Antibody variants against rat C1q subunit B

The target is the globular C1q domain of subunit B of rat complement C1q, the recognition protein of the classical complement pathway.

Target sequence: KATQKVAFSALRTVNSALRPNQAIRFEKVITNVNDNYEPRSGKFTCKVPGLYYFTYHASSRGNLCVNIVRGRDRDRMQKVLTFCDYAQNTFQVTTGGVVLKLEQEEVVHLQATDKNSLLGVEGANSIFTGFLLFPDMDV

The binder is an antibody Fv with this starting sequence: VH: QVQLVQSGAEVKKPGASVKVSCKASGYTFTDSEINWVRQAPGQGLEWMGDINIHYGEIQYDKKFQGRVTMTRDTSISTAYMELSRLRSDDTAVYYCARLLDPDSDEPDIQVWGQGTTVTVSS VL: DIQMTQSPSFLSASVGDRVTITCRASQGVSNHLAWYQQKPEKAPKRLIYAASTLDSGVPSRFSGSGSGTEFTLTISSLQPEDFATYYCQQIFGFPFTFGQGTKLEIK

Backbone model:
Amino acid sequence: KATQKVAFSALRTVNSALRPNQAIRFEKVITNVNDNYEPRSGKFTCKVPGLYYFTYHASSRGNLCVNIVRGRDRDRMQKVLTFCDYAQNTFQVTTGGVVLKLEQEEVVHLQATDKNSLLGVEGANSIFTGFLLFPDMDV
Amino acid sequence: QVQLVQSGAEVKKPGASVKVSCKASGYTFTDSEINWVRQAPGQGLEWMGDINIHYGEIQYDKKFQGRVTMTRDTSISTAYMELSRLRSDDTAVYYCARLLDPDSDEPDIQVWGQGTTVTVSS
Amino acid sequence: DIQMTQSPSFLSASVGDRVTITCRASQGVSNHLAWYQQKPEKAPKRLIYAASTLDSGVPSRFSGSGSGTEFTLTISSLQPEDFATYYCQQIFGFPFTFGQGTKLEIK
């Protein structure tokens, strides 16, 4: 069987404000092997069941809390983790990461909170990355 | 049924601004994005920008960045596009078009407005 | 930006011919590709979305295929009413770029 390859990295370059519970869109694709990441929505959809690594690096000059969420239904997404940094006009990079065992059609995305000072410009990039570590195939 | 109705034709002088409205009916306005696309006489389609109606998140083509403003008013199911500092090469038909929100359960039904002709005469 | 390149820019064919128009993306766009038909003085009409899904009311002679970077629109038996300009558009990533168009003329 062909080796399955799944990987994405995408930048956020939008100038718009984020709202609490909004999926954070990272719309400028660097890598999207197997096209599992949809930059229009900011969402990764699992096609190959297995273990995945997700991480983000988010530039900020203020208070920023970001959730990593997973689920099958927009209304029933599970918050996996939340990382926060609080700053008084100081440049900082907030990061988070996790290994998740995903089933087919499960969705993963970053979710904004009421602490939403996120930068997405040249010199202050914010990025979302994920890739398949090990498929669940018994073959 | 499902439709987008745009405001009427505009004749403008260089340096002026134009604001085109796009009123939606027959579908759930907040489960969509509104795209703005223009077409100069004899030319192809040119994407100008997108506004996600639910979140209010906006993307402009960099060609128009600084001159275009896209807004919406969900209370009257209307999207707006304003283009400032008009030039003669902004003469075009301006369309709004529904694009289904990726998070929506609604059917992906295509709808374009009828177009609004904007003429910028020097 | 994702560049969309259509081929050919102009096409002349006879009624009954099989016509193929191609669209190439400069990077992968999954299946988030639409095909439009535009007749003079009219708004574009979407024929195909999600690369291969036929819109309601579009004749079955139209079909779309492809994913990733290479896409085709096929008209299996050209009819006189198919005289129009055809555009592809990716809606995968901003900006949602169109191809330059293919003008189809009926001989």

The site spans strand residues, including Arg12, Arg25's neighbour Glu27, Val29 and Asn32, and loop residues, including Ser16, Gln22, Arg25, Asp35, Glu38, Pro39, Arg40 and Lys43. Target residues carry no prefix, while H: and L: mark the binder's heavy and light chains, each numbered sequentially. All structures and outcomes here are computed, not measured. Each variant is compared with the parent, the best design up to that point.

1. Q: L:Phe92, in CDR-L3, rests against Glu38 and Pro39. What does leucine in place of L:Phe92 do?
A: It is predicted to diminish binding, and the parent stays. The variant cannot be placed reliably on the target, so its contacts are unknown. A flat aromatic ring may cover Pro39 better than a smaller, branched side chain.

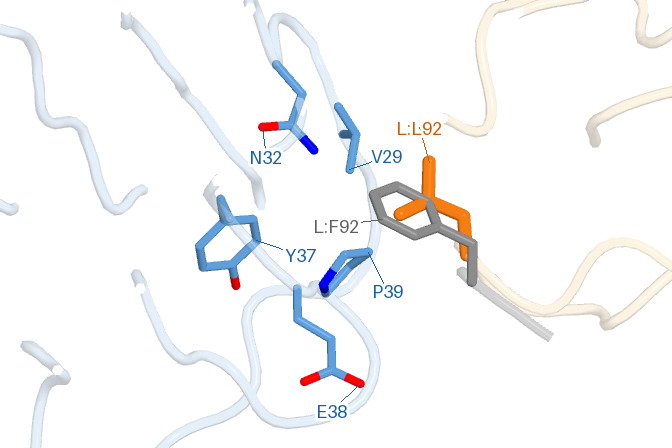
Leucine (orange) in place of L:Phe92 (gray), overlaid on the parent's pose, with target Val29, Asn32, Tyr37, Glu38 and Pro39 in blue. In every panel, a dashed line is a polar contact in that particular model; the text goes by what most predictions agree on, which may be fewer bonds.

2. Q: H:Tyr55, in CDR-H2, lies against Gln22, while L:Ile91 and L:Gly93, in CDR-L3, graze Arg40 and Pro39 respectively. What follows from aspartate in place of H:Tyr55, leucine in place of L:Ile91 and glutamine in place of L:Gly93?
A: Together they are expected to reduce affinity, and the variant is set aside. No dependable pose emerges. Losing the ring against Gln22 could contribute, but this comparison cannot separate the substitutions.

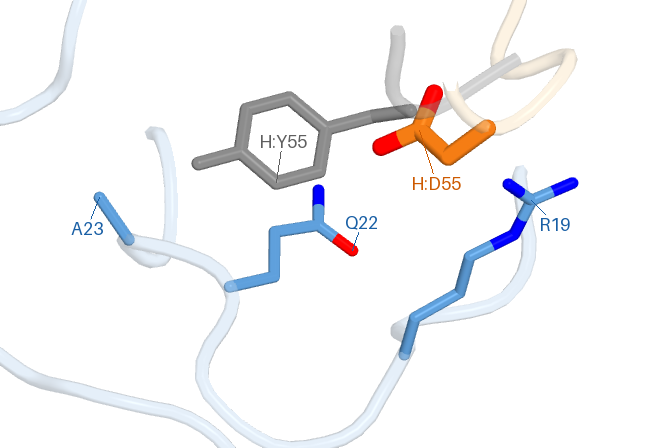
Aspartate in place of H:Tyr55, overlaid on the parent's pose near target Arg19, Gln22 and Ala23.

3. Q: H:Gly56 has no lasting target contact, though its neighbour H:Tyr55 meets Gln22, and L:Ile91 brushes Arg40. How does a variant fare with aspartate in place of H:Tyr55, glutamine in place of H:Gly56 and tyrosine in place of L:Ile91?
A: The parent stands, as this set is predicted to diminish binding. Its pose is uncertain. The aspartate shared with the previous variant is a suspect, although replacing a flexible glycine or adding bulk near Arg40 might also cost something.

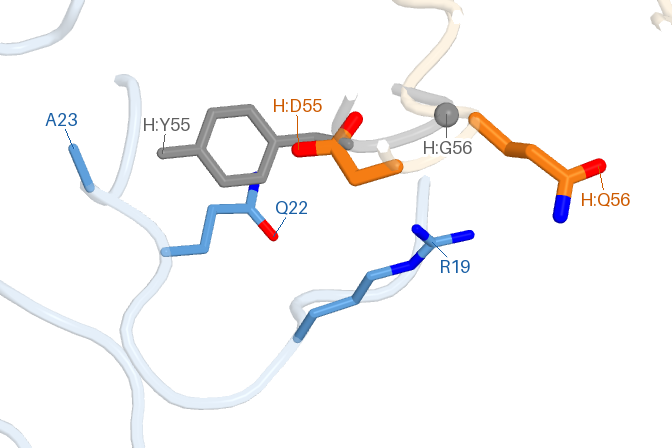
Aspartate in place of H:Tyr55 and glutamine in place of H:Gly56, overlaid on the parent's pose near target Arg19, Gln22 and Ala23.

4. Q: H:Glu57, in CDR-H2, forms salt bridges with Arg12 and Arg25 and hydrogen bonds with Ser16 and Gln22. What about lysine in place of H:Glu57?
A: Reduced affinity is expected, so glutamate remains. There is no trustworthy pose to inspect, but a positive charge beside these arginines probably turns attraction into repulsion. Lysine's charged tip also cannot accept hydrogen bonds as a carboxylate does.

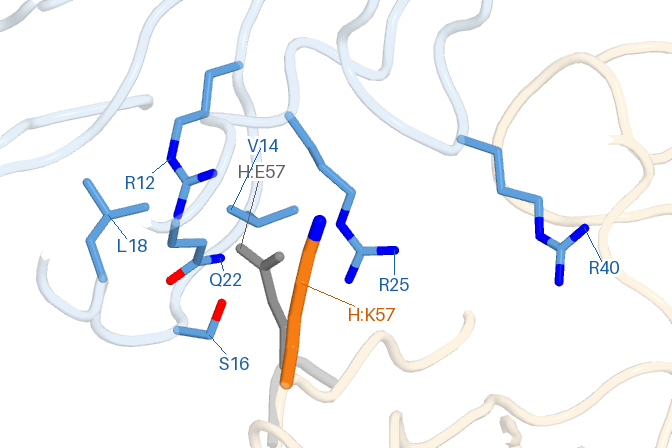
Lysine in place of H:Glu57, overlaid on the parent's pose among target Arg12, Ser16, Gln22 and Arg25.

5. Q: H:Glu33, in CDR-H1, makes salt bridges with Arg25 and Arg40. What is the effect of glutamine in place of H:Glu33?
A: The substitution is predicted to diminish binding and is dropped. The bound arrangement is unresolved. Since glutamine keeps roughly the same size and can still form hydrogen bonds, the missing negative charge is the likely cause.

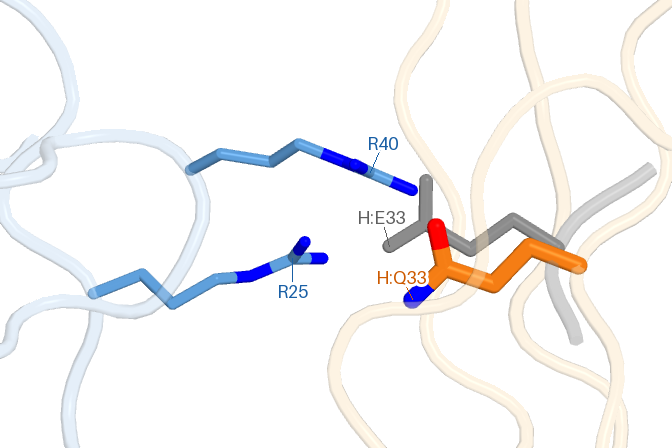
Glutamine in place of H:Glu33, overlaid on the parent's pose beside target Arg25 and Arg40.

6. Q: At the same position, paired with Arg25 and Arg40, what happens with lysine in place of H:Glu33?
A: This too is expected to reduce affinity, leaving the parent unchanged. Again no reliable pose is available. Read together, the neutral and positive replacements suggest that these arginines favor an acidic partner.

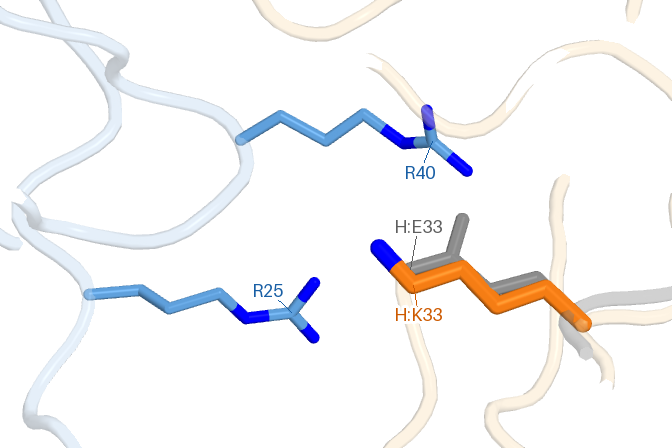
Lysine in place of H:Glu33, overlaid on the parent's pose beside target Arg25 and Arg40.

7. Q: H:Leu99, in CDR-H3, sits against Arg40. How does tryptophan in place of H:Leu99 compare?
A: Diminished binding is predicted, and leucine is retained. Tryptophan can stack on arginine, but no firm placement shows it doing so here. The large ring may not fit where several binder residues already surround Arg40.

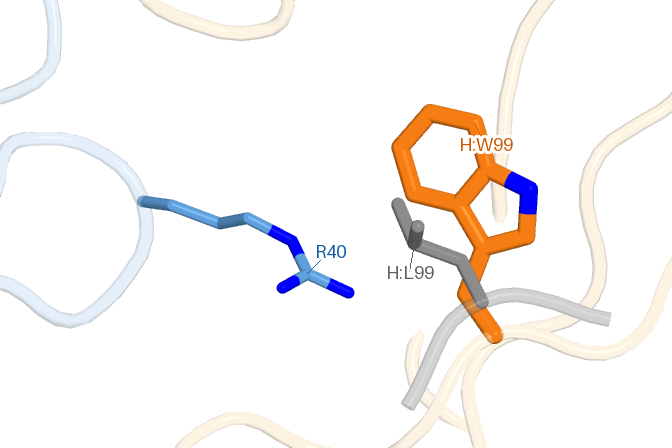
Tryptophan in place of H:Leu99, with target Arg40.

8. Q: L:Phe94, in CDR-L3, lies against Arg25 and Glu27. What does tryptophan in place of L:Phe94 do?
A: It is predicted to boost binding, and this variant becomes the parent. Tryptophan keeps the contacts with Arg25 and Glu27 and also reaches Pro39 and Arg40. Its broader ring plausibly helps by covering more of the target's surface.

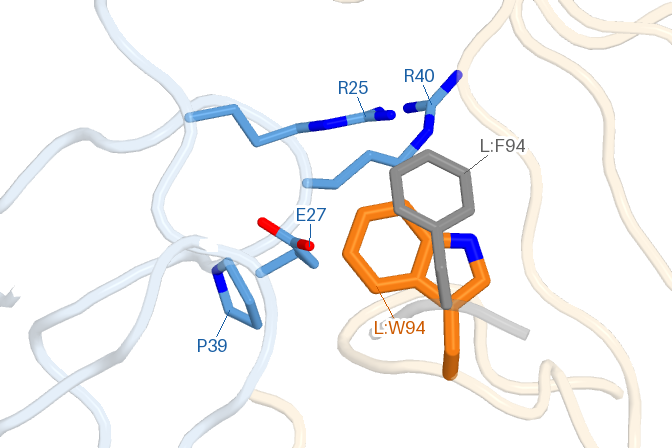
Tryptophan in place of L:Phe94, with target Arg25, Glu27, Pro39 and Arg40.

9. Q: In this parent, H:Tyr55 both leans on Gln22 and hydrogen-bonds to it. What comes of aspartate in place of H:Tyr55 on its own?
A: It is expected to reduce affinity sharply, so tyrosine stays. The pose is uncertain, but the short aspartate probably cannot reproduce the ring's reach or contact surface. This strengthens the suspicion raised by variants 2 and 3, and suggests that an arginine-rich site does not welcome acid everywhere.

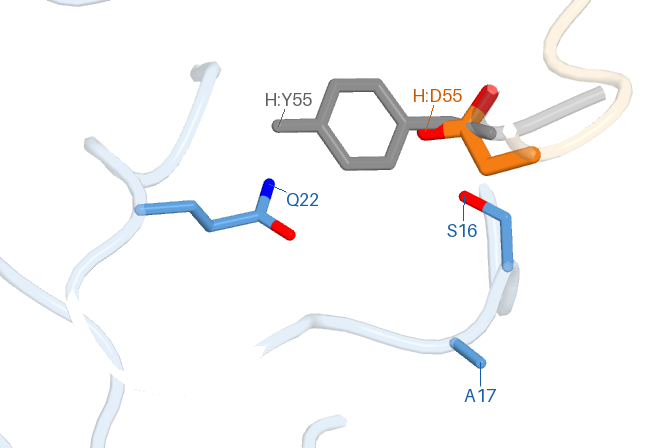
Aspartate in place of H:Tyr55, overlaid on the parent's pose near target Ser16, Ala17 and Gln22.

10. Q: L:Gly93 makes only glancing contact with Pro39. What comes of glutamine in place of L:Gly93 on its own?
A: Enhanced affinity is expected, and the glutamine joins L:Trp94 in the parent. It settles against Val29 and Pro39, apparently filling space that glycine leaves empty. The same substitution appears in variant 2, a reminder that a losing combination says little about each of its parts.

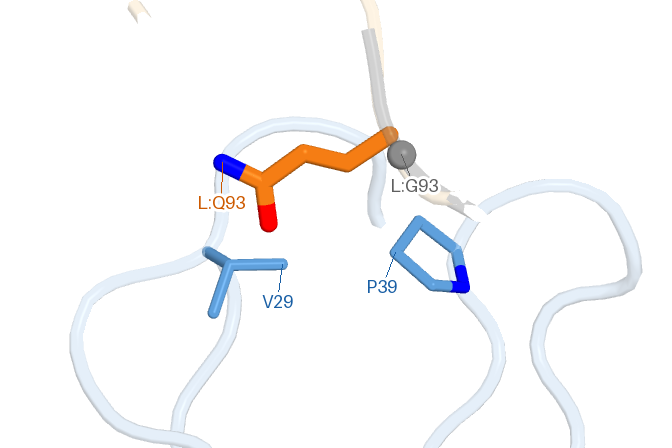
Glutamine in place of L:Gly93, with target Val29 and Pro39.

11. Q: H:Asp101, in CDR-H3, only skims Arg40. What is the effect of serine in place of H:Asp101?
A: Serine is predicted to diminish binding greatly and is not kept. The variant has no dependable pose, and the slight original contact does not explain so large a loss. The aspartate may support the loop's shape or attract Arg40 at a distance.

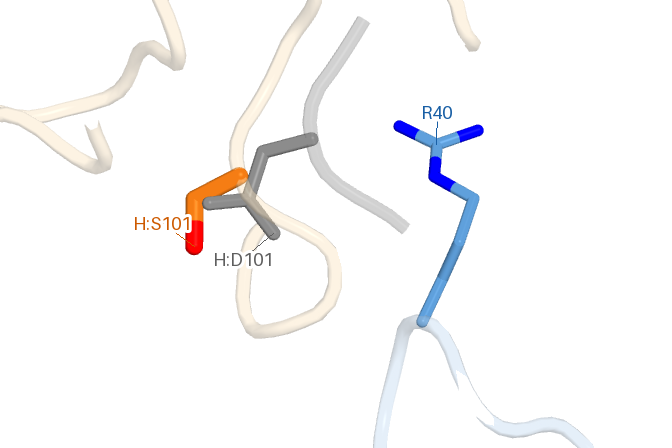
Serine in place of H:Asp101, with target Arg40.

12. Q: L:Phe92 now rests on Asp35 and Pro39. How does tyrosine in place of L:Phe92 fare?
A: Predicted binding is about the same, so the parent keeps phenylalanine. Tyrosine lies against Val29 and Pro39 and hydrogen-bonds to Asn32. Elsewhere, L:Ser30 gains a hydrogen bond to Asp35 and H:Asp103 presses against Lys43, but L:Gln93 loses its contacts with Val29 and Pro39, and H:Asp105 loses a salt bridge to Arg74. The gains and losses may simply cancel.

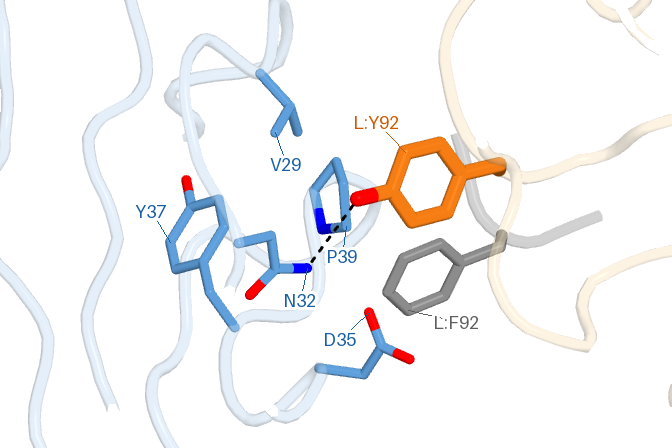
Tyrosine in place of L:Phe92, with target Val29, Asn32, Asp35, Tyr37 and Pro39.

13. Q: L:His32, in CDR-L1, just reaches Glu38, L:Phe92 meets Asp35 and Pro39, and L:Trp94 now contacts Glu27, Pro39 and Arg40. What follows from lysine in place of L:His32, tyrosine in place of L:Phe92 and phenylalanine in place of L:Trp94?
A: The combination is expected to enhance affinity, and all three pass into the parent. L:Lys32 forms a salt bridge with Glu38, L:Tyr92 again meets Val29, Pro39 and Asn32, and the restored L:Phe94 lies against Arg25 and Glu27. New hydrogen bonds link H:Gln59 to Glu27 and L:Ser30 to Asp35, while L:Gln93 trades its packing against Val29 for a hydrogen bond to that residue's backbone. H:Glu57 fits less closely against Ser16, and the bridge from H:Asp105 to Arg74 is lost. Since tyrosine alone changes little and tryptophan outranks phenylalanine in variant 8, the new salt bridge is a plausible contributor, but no variant isolates it.

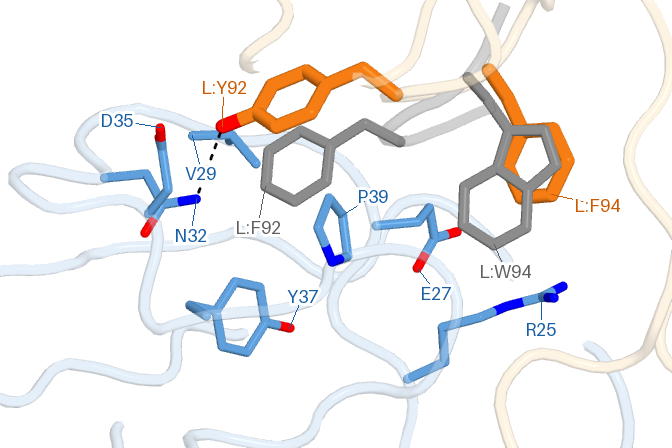
Tyrosine in place of L:Phe92 and phenylalanine in place of L:Trp94, with target Arg25, Glu27, Val29, Asn32, Asp35 and Pro39.

14. Q: H:Tyr55 touches Gln22, H:Glu57 bonds with Arg12, Arg25, Ser16 and Gln22, and H:Leu99 abuts Arg40. What happens with phenylalanine in place of H:Tyr55, arginine in place of H:Glu57 and isoleucine in place of H:Leu99?
A: Greatly diminished binding is predicted, and the parent holds. No reliable pose is found. Charge reversal beside the target's arginines is the likeliest cause, consistent with variant 4, although the two milder substitutions may share the blame.

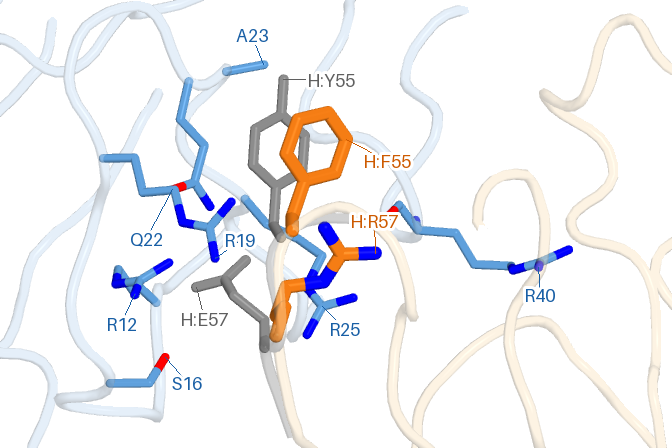
Arginine in place of H:Glu57 and phenylalanine in place of H:Tyr55, overlaid on the parent's pose near target Arg12, Ser16, Gln22 and Arg25.

The best design overall is variant 13: VH: QVQLVQSGAEVKKPGASVKVSCKASGYTFTDSEINWVRQAPGQGLEWMGDINIHYGEIQYDKKFQGRVTMTRDTSISTAYMELSRLRSDDTAVYYCARLLDPDSDEPDIQVWGQGTTVTVSS VL: DIQMTQSPSFLSASVGDRVTITCRASQGVSNKLAWYQQKPEKAPKRLIYAASTLDSGVPSRFSGSGSGTEFTLTISSLQPEDFATYYCQQIYQFPFTFGQGTKLEIK

It differs from the start by lysine in place of L:His32, tyrosine in place of L:Phe92 and glutamine in place of L:Gly93. Together these are predicted to boost binding greatly, and the interface is modelled with confidence.

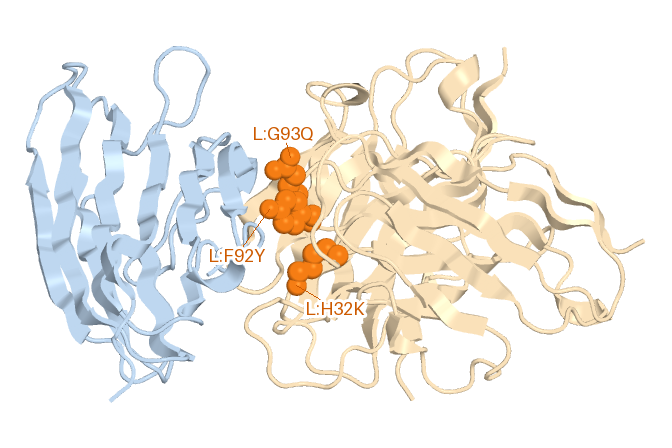
The whole final complex, with the target pale blue, the binder pale orange and side chains that differ from the start as orange spheres.

The predictions favor a binder that meets this target's arginines with well-placed acids: H:Glu33 facing Arg40, and H:Glu57 facing Arg12 and Arg25. They also favor keeping H:Asp101 despite its slight contact, H:Tyr55 against Gln22 and the moderately sized H:Leu99 against Arg40. H:Pro102 and L:Phe96 also flank Arg40, and H:Asp103 pairs with Lys43, though no variant tests them.

On the light chain, the predictions favor an aromatic ring at L:92 over Pro39, glutamine at L:93 near Val29, and an aromatic at L:94, where tryptophan helps in one background and phenylalanine serves in the best design. Lysine at L:32, opposite Glu38, is supported only as part of a combination. They argue against removing or reversing the charge at H:33, a positive side chain at H:57, aspartate at H:55, tryptophan at H:99, serine at H:101 and leucine at L:92.